Target, a bacterial DUF1844 domain-containing protein: MSDKQPQMDLFQGLIVSLAAGVMQHLGKTLNPVTNKVEKNLPAAQATIDMLDMLAEKTKGNLSASEEKLLKGVLAELKLNYVETLNEKGASDDEPEAPKADASTESAD

Starting antibody Fv, with heavy (HC) and light (LC) chains each numbered sequentially: VH: QVQLQQSGPRLVRPSQTLSLTCAISGDSIDRYMRAWSWIRQSPSRGLEWLGRTYGFYSGLNDYAVSVKSRITVNPDTSRNQFTLQLNSVTPEDTALYYCARGLGNVVLKGLAYWGQGTLVTVSS VL: QSALTQPASVSGSPGQSITISCTGTSSDVVVIEYVSWYQQHPDKAPKVLLYDVSKRPSGVSSRFSGSKSGNTASLTISGLQAEDQADYHCSSIASGNIRVFGGGTKLTVL

All structures and binding changes described here were computed, not measured.

Trial 1 changed HC Val107 to His and LC Ser58 to Tyr. Judged against the starting design, the predicted hold on the target was looser. HC Val107 had formed a hydrogen bond with target Lys28, backbone to backbone. His still bonded to that residue but without the same pairing, a possible cost, while LC Tyr58 only grazed target Pro95, Glu96 and Ala97.

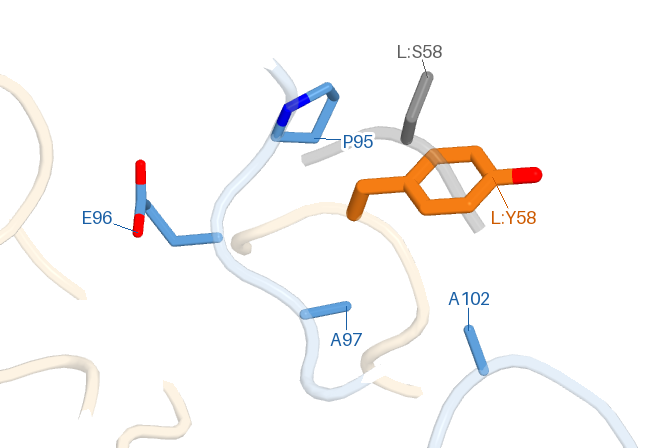
LC Ser58 to Tyr near target Pro95, Glu96 and Ala97, with the old side chain gray, the new one orange and target residues blue. Dashes in these pictures mark polar contacts in a single prediction; the text follows the consensus of the predictions, so the two can differ.

In trial 2, HC Arg31 to Tyr with LC Asn97 to Thr appeared to compromise predicted binding severely. The Arg had formed a salt bridge with target Glu76, and the Asn a hydrogen bond to the backbone of target Leu30. The variant could not be placed reliably, so its contacts were unknown.

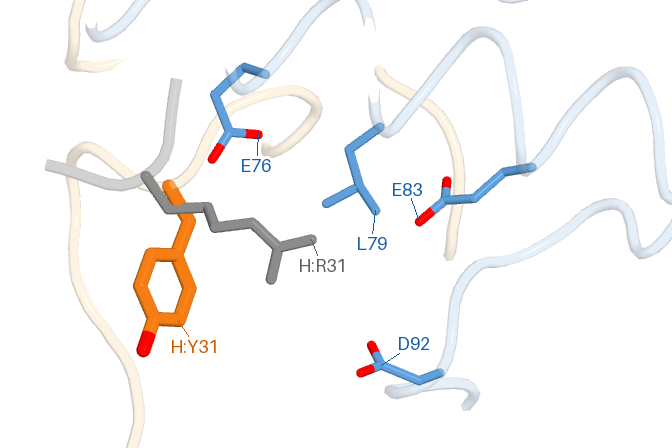
HC Arg31 to Tyr, laid onto the earlier pose, near target Glu76 and Leu79.

Trial 3, HC Arg34 to Lys with HC Asn105 to His, was expected to come out behind the starting design. Neither residue at HC position 34 made steady contact. His traded a hydrogen bond with target Asn80 for bonds with Lys28 and Glu83, and HC Leu108 slipped off target Lys28 and Thr29. The larger ring may have unsettled CDR-H3.

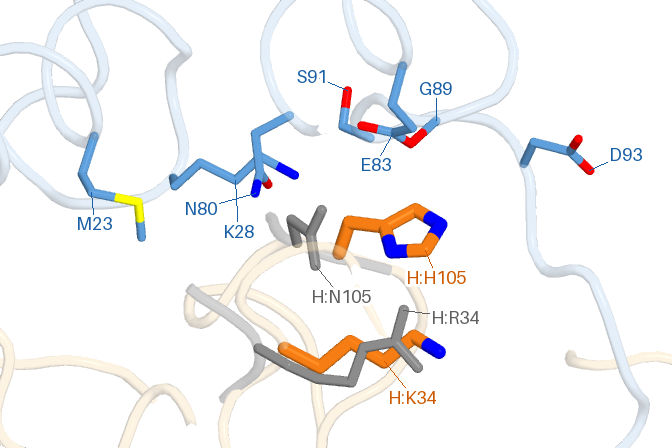
HC Asn105 to His and HC Arg34 to Lys, with target Lys28, Asn80 and Glu83.

Trial 4 combined HC Arg31 to Leu with HC Arg101 to Leu, and the computed effect was to reduce binding. Uncharged HC Leu31 could not keep the salt bridge to target Glu76. HC position 101 had no steady contact either way, but the antibody shifted and HC Leu108 left target Val37.

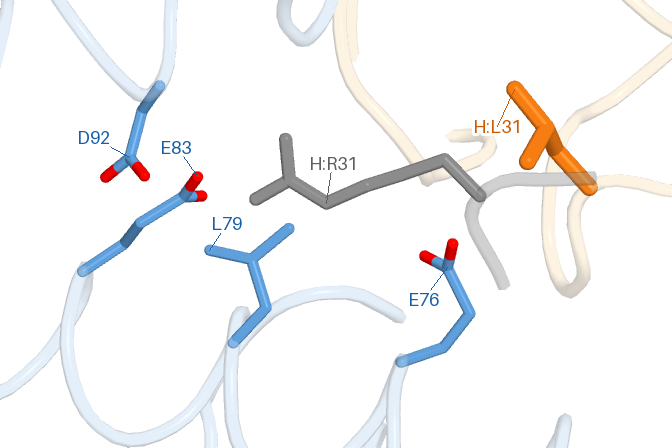
HC Arg31 to Leu, near target Glu76 and Leu79.

In trial 5, the binder carrying HC Met33 to Phe and HC Arg34 to Ile outperformed the starting design in predicted binding. In CDR-H1, Phe kept the contacts with target Ala19, Met23 and Leu77 and added Glu76, suggesting that a rigid ring suited this largely hydrophobic helical surface. HC Ile34 made no steady contact, though an indirect contribution remained possible. HC Asn105 gained packing against target Met23, while some contacts disappeared, including the HC Arg31 salt bridge. Both replacements were carried forward.

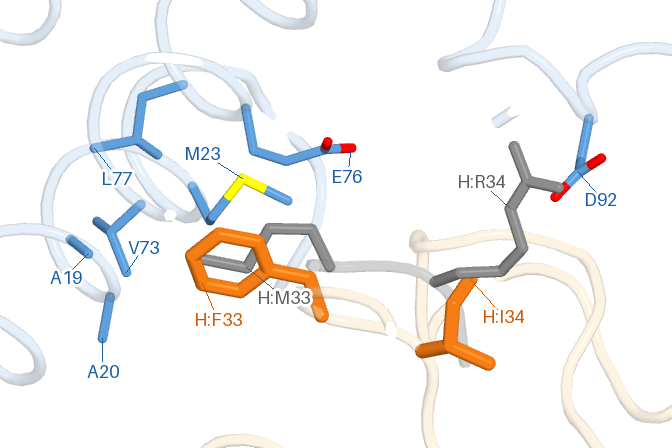
HC Met33 to Phe and HC Arg34 to Ile, with target Ala19, Met23, Glu76 and Leu77.

Trial 6 changed HC Ser58 to Tyr and LC Tyr51 to Asp. Compared with the best design so far, the modelled grip was weaker. HC position 58 gained no steady contact, and the LC framework replacement removed only a faint touch on target Glu94. The cost was perhaps indirect, since HC Val107 lost its backbone bond to target Lys28.

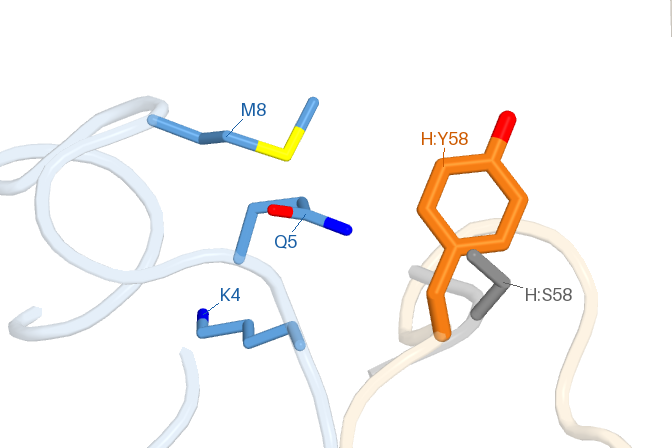
HC Ser58 to Tyr, near target Lys4, Gln5 and Met8.

In trial 7, HC Tyr57 to Leu with LC Tyr34 to Gly appeared to weaken computed binding greatly. In CDR-H2, Leu kept target Val16 but lost Met8; in CDR-L1, Gly had no side chain to cover target Val37. HC Asn105 also lost its hydrogen bonds, so the disruption seemed to spread beyond the missing rings.

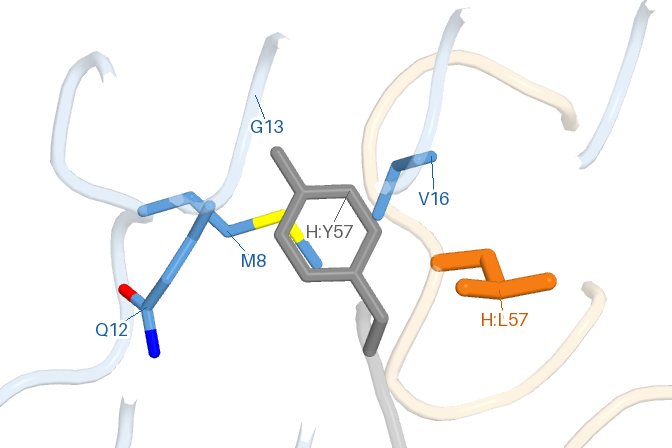
HC Tyr57 to Leu, near target Met8, Gln12 and Val16.

Trial 8, HC Ser58 to Leu with LC Asp28 to Lys, was predicted to trail the best design so far. The Leu just brushed target Val16, and the Lys gave up a marginal contact with target Asn35. These small differences did not explain the result.

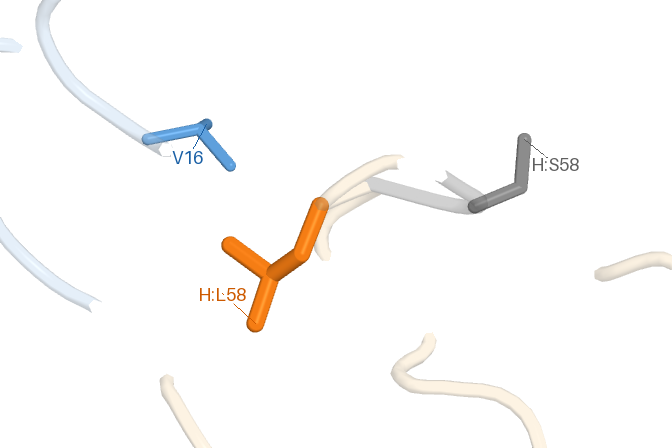
HC Ser58 to Leu near target Val16, with the old binder laid onto the new pose.

Trial 9 paired HC Tyr32 to His with HC Tyr57 to Leu, which together lowered predicted binding. HC Tyr32 had lain against target Gly72, Val73 and Glu76, whereas His hydrogen-bonded to Glu76 and touched Leu79. HC Leu57 moved from target Met8 and Val16 to Val73. New polar bonds apparently did not make up for the lost aromatic packing.

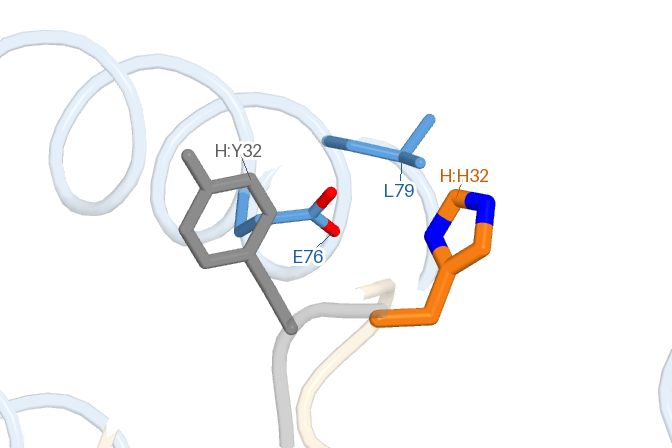
HC Tyr32 to His near target Glu76 and Leu79, with the old binder laid onto the new pose.

In trial 10, the binder bearing LC Gly96 to Lys and LC Asn97 to Val underperformed the best design so far in modelled binding. Within CDR-L3, the Lys preserved a backbone hydrogen bond to target Asn35. Val, with no polar side chain, lost the bond to the backbone of target Leu30, plausibly the greater cost.

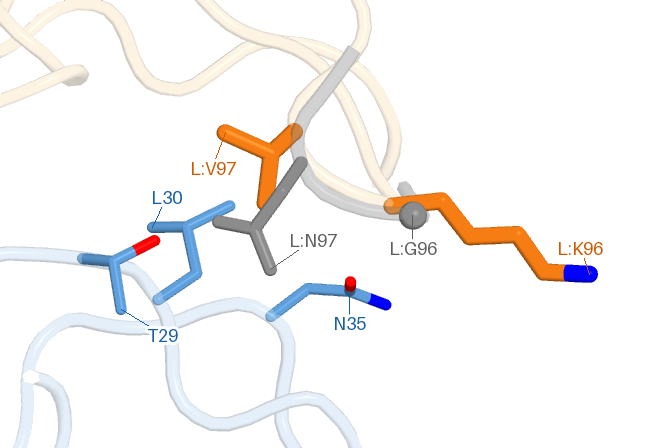
LC Asn97 to Val and LC Gly96 to Lys, near target Thr29, Leu30 and Asn35.

Trial 11 changed HC Asn105 to Ile and LC Ser58 to Asp. Judged against the best design so far, the predicted hold was far looser. Ile still touched target Asn80 but lacked the amide to bond with it, and the bond to target Lys28 went too. The Asp lost the serine's contacts with target Glu96 and Ala97, possibly through charge repulsion.

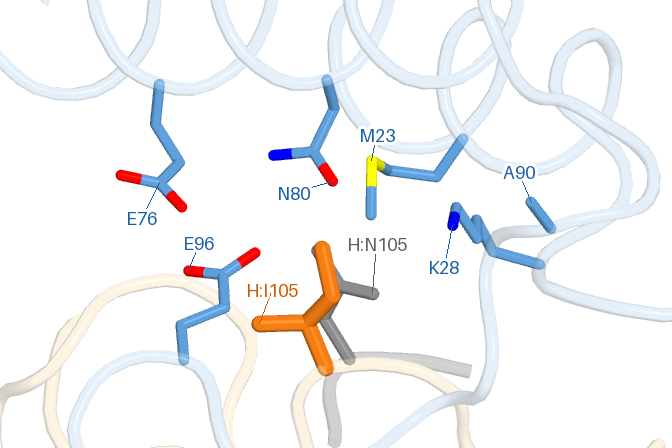
HC Asn105 to Ile, near target Met23, Lys28 and Asn80.

In trial 12, HC Tyr57 to Phe with LC Asn97 to Ser appeared to impair modelled binding sharply. Without its hydroxyl, the ring kept target Val16 but exchanged Met8 for Val73. Ser seemed too short to bond to the backbone of target Leu30, and HC Val107 lost its backbone pairing with target Lys28.

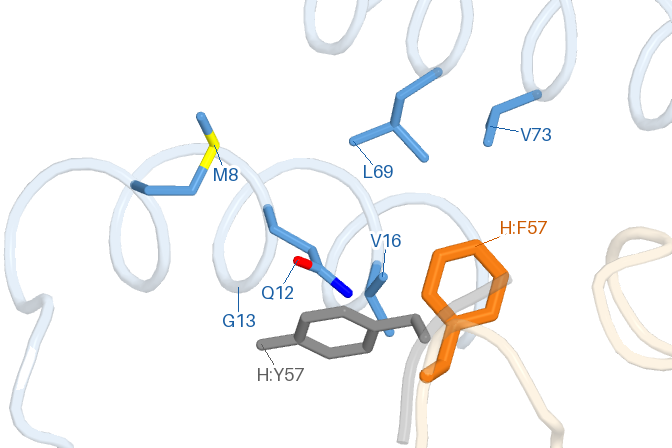
HC Tyr57 to Phe, near target Met8, Val16 and Val73.

Trial 13, HC Phe33 to Tyr with LC Pro57 to Leu, was expected to fall behind the best design so far. The Tyr lost contact with target Ala19, perhaps because a hydroxyl fitted that nonpolar spot poorly. The Leu, in CDR-L2, moved from target Glu96 to Pro95 and may also have contributed.

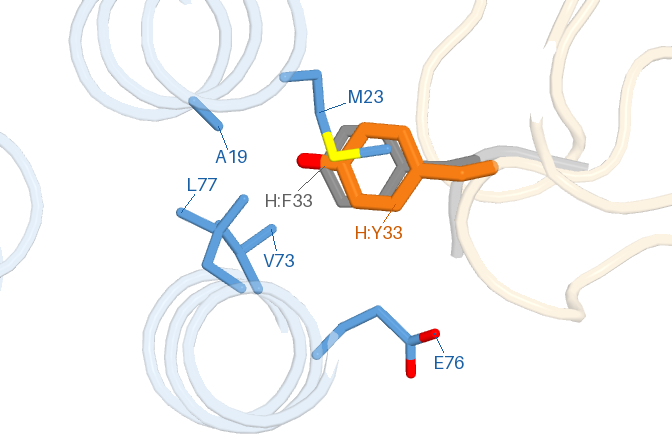
HC Phe33 to Tyr, near target Ala19, Met23 and Leu77.

Trial 14 joined HC Tyr57 to Phe with HC Val107 to Thr, and the net effect was to reduce computed binding. Phe again swapped target Met8 for Val73. Thr stayed against target Thr29 and bonded to Lys28, though no longer backbone to backbone. Nearby HC Asn105 lost target Met23 and Lys28, suggesting a less well seated loop.

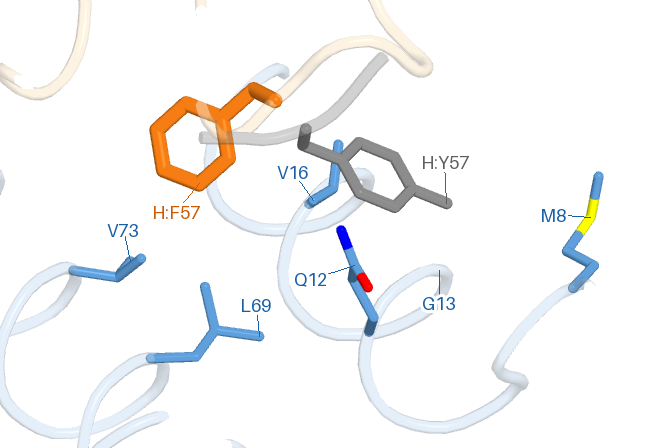
HC Tyr57 to Phe, with target Met8, Val16, Leu69 and Val73.

In trial 15, the binder carrying HC Tyr32 to Phe and HC Val106 to Ser surpassed the best design so far in predicted binding. Phe retained the packing on target Gly72, Val73 and Glu76, so the hydroxyl seemed dispensable. Ser stayed against target Lys28 and added a hydrogen bond to its backbone, although HC Phe33 lost target Glu76 and Leu77. The new bond may have helped, but neither replacement was tried alone. Both were carried forward.

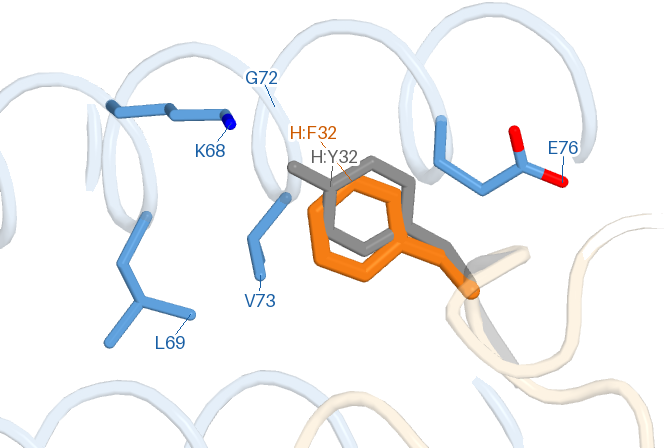
HC Tyr32 to Phe, near target Gly72, Val73 and Glu76.

Trial 16 changed HC Asn105 to Glu and LC Asn97 to Trp. Beside the best design so far, the computed grip was far weaker. The amides had bonded to target Asn80 and the Leu30 backbone, respectively. A charge and a bulky ring were probably poor substitutes, but no dependable structure emerged to show why.

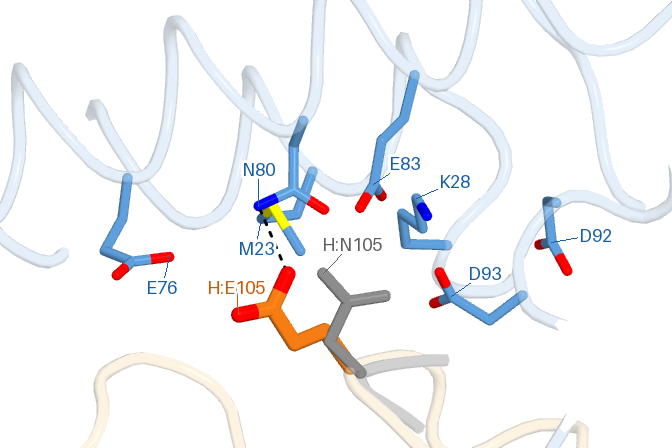
HC Asn105 to Glu, near target Met23, Lys28 and Asn80.

In trial 17, HC Leu108 to Val with LC Tyr51 to Arg appeared roughly neutral for predicted binding. The shorter Val kept target Thr29 and Val37 but lost Lys28 and Leu30, the Arg made no steady contact, and HC Ser106 lost its hydrogen bond. The contacts did not explain why this cost so little. Neither replacement was kept.

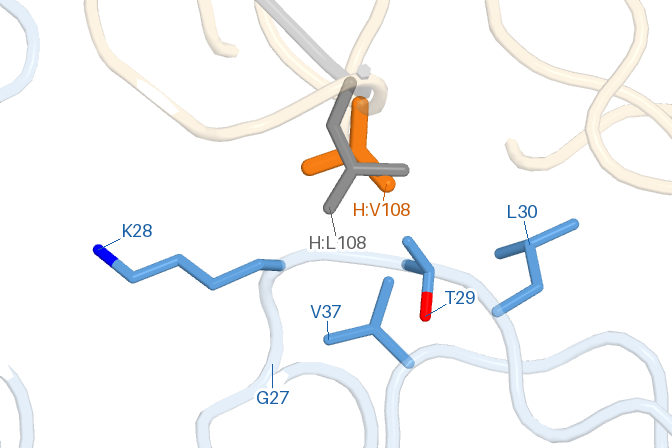
HC Leu108 to Val, near target Lys28, Thr29, Leu30 and Val37.

The best design overall came from trial 15 and was predicted to bind far better than the start. It carried HC Tyr32 to Phe, Met33 to Phe, Arg34 to Ile and Val106 to Ser: VH: QVQLQQSGPRLVRPSQTLSLTCAISGDSIDRFFIAWSWIRQSPSRGLEWLGRTYGFYSGLNDYAVSVKSRITVNPDTSRNQFTLQLNSVTPEDTALYYCARGLGNSVLKGLAYWGQGTLVTVSS VL: QSALTQPASVSGSPGQSITISCTGTSSDVVVIEYVSWYQQHPDKAPKVLLYDVSKRPSGVSSRFSGSKSGNTASLTISGLQAEDQADYHCSSIASGNIRVFGGGTKLTVL

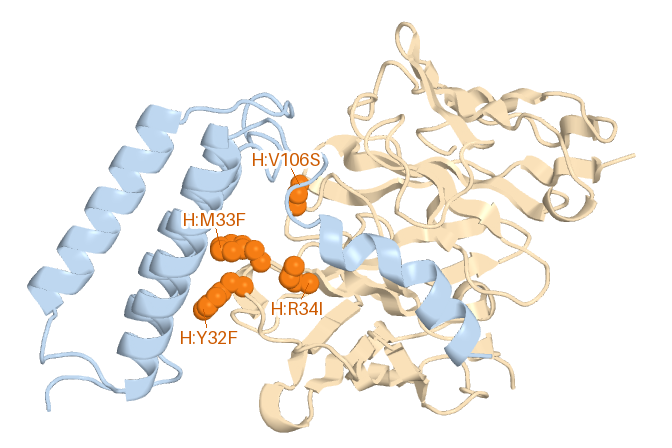
The final complex, with the target pale blue, the binder pale orange and side chains differing from the start as orange spheres.

Because replacements came in pairs, preferences at single positions remained inferences. Against the target's helices, the predictions favored aromatic packing: HC Phe32 on target Gly72, Val73 and Glu76, HC Phe33 on target Ala19 and Met23, and HC Tyr57 on target Gln12 and Val16. HC Ile34 accompanied them without a steady contact.

Around the target's loop, they favored compact hydrogen-bonding side chains: HC Ser106 for the backbone of target Lys28, LC Asn97 for that of target Leu30, and HC Asn105 reaching across to target Asn80. Hydrophobic neighbors completed the site, with HC Val107 pairing its backbone with target Lys28, and HC Leu108 and LC Tyr34 covering target Val37.

The predictions argued against replacing HC Asn105, HC Tyr57, HC Val107 or LC Asn97, since every variant that did so fell behind, even with conservative replacements. They also disfavored the variants with more polar rings, His at HC position 32 or Tyr at HC position 33, and those that gained hydrogen bonds while displacing these central contacts.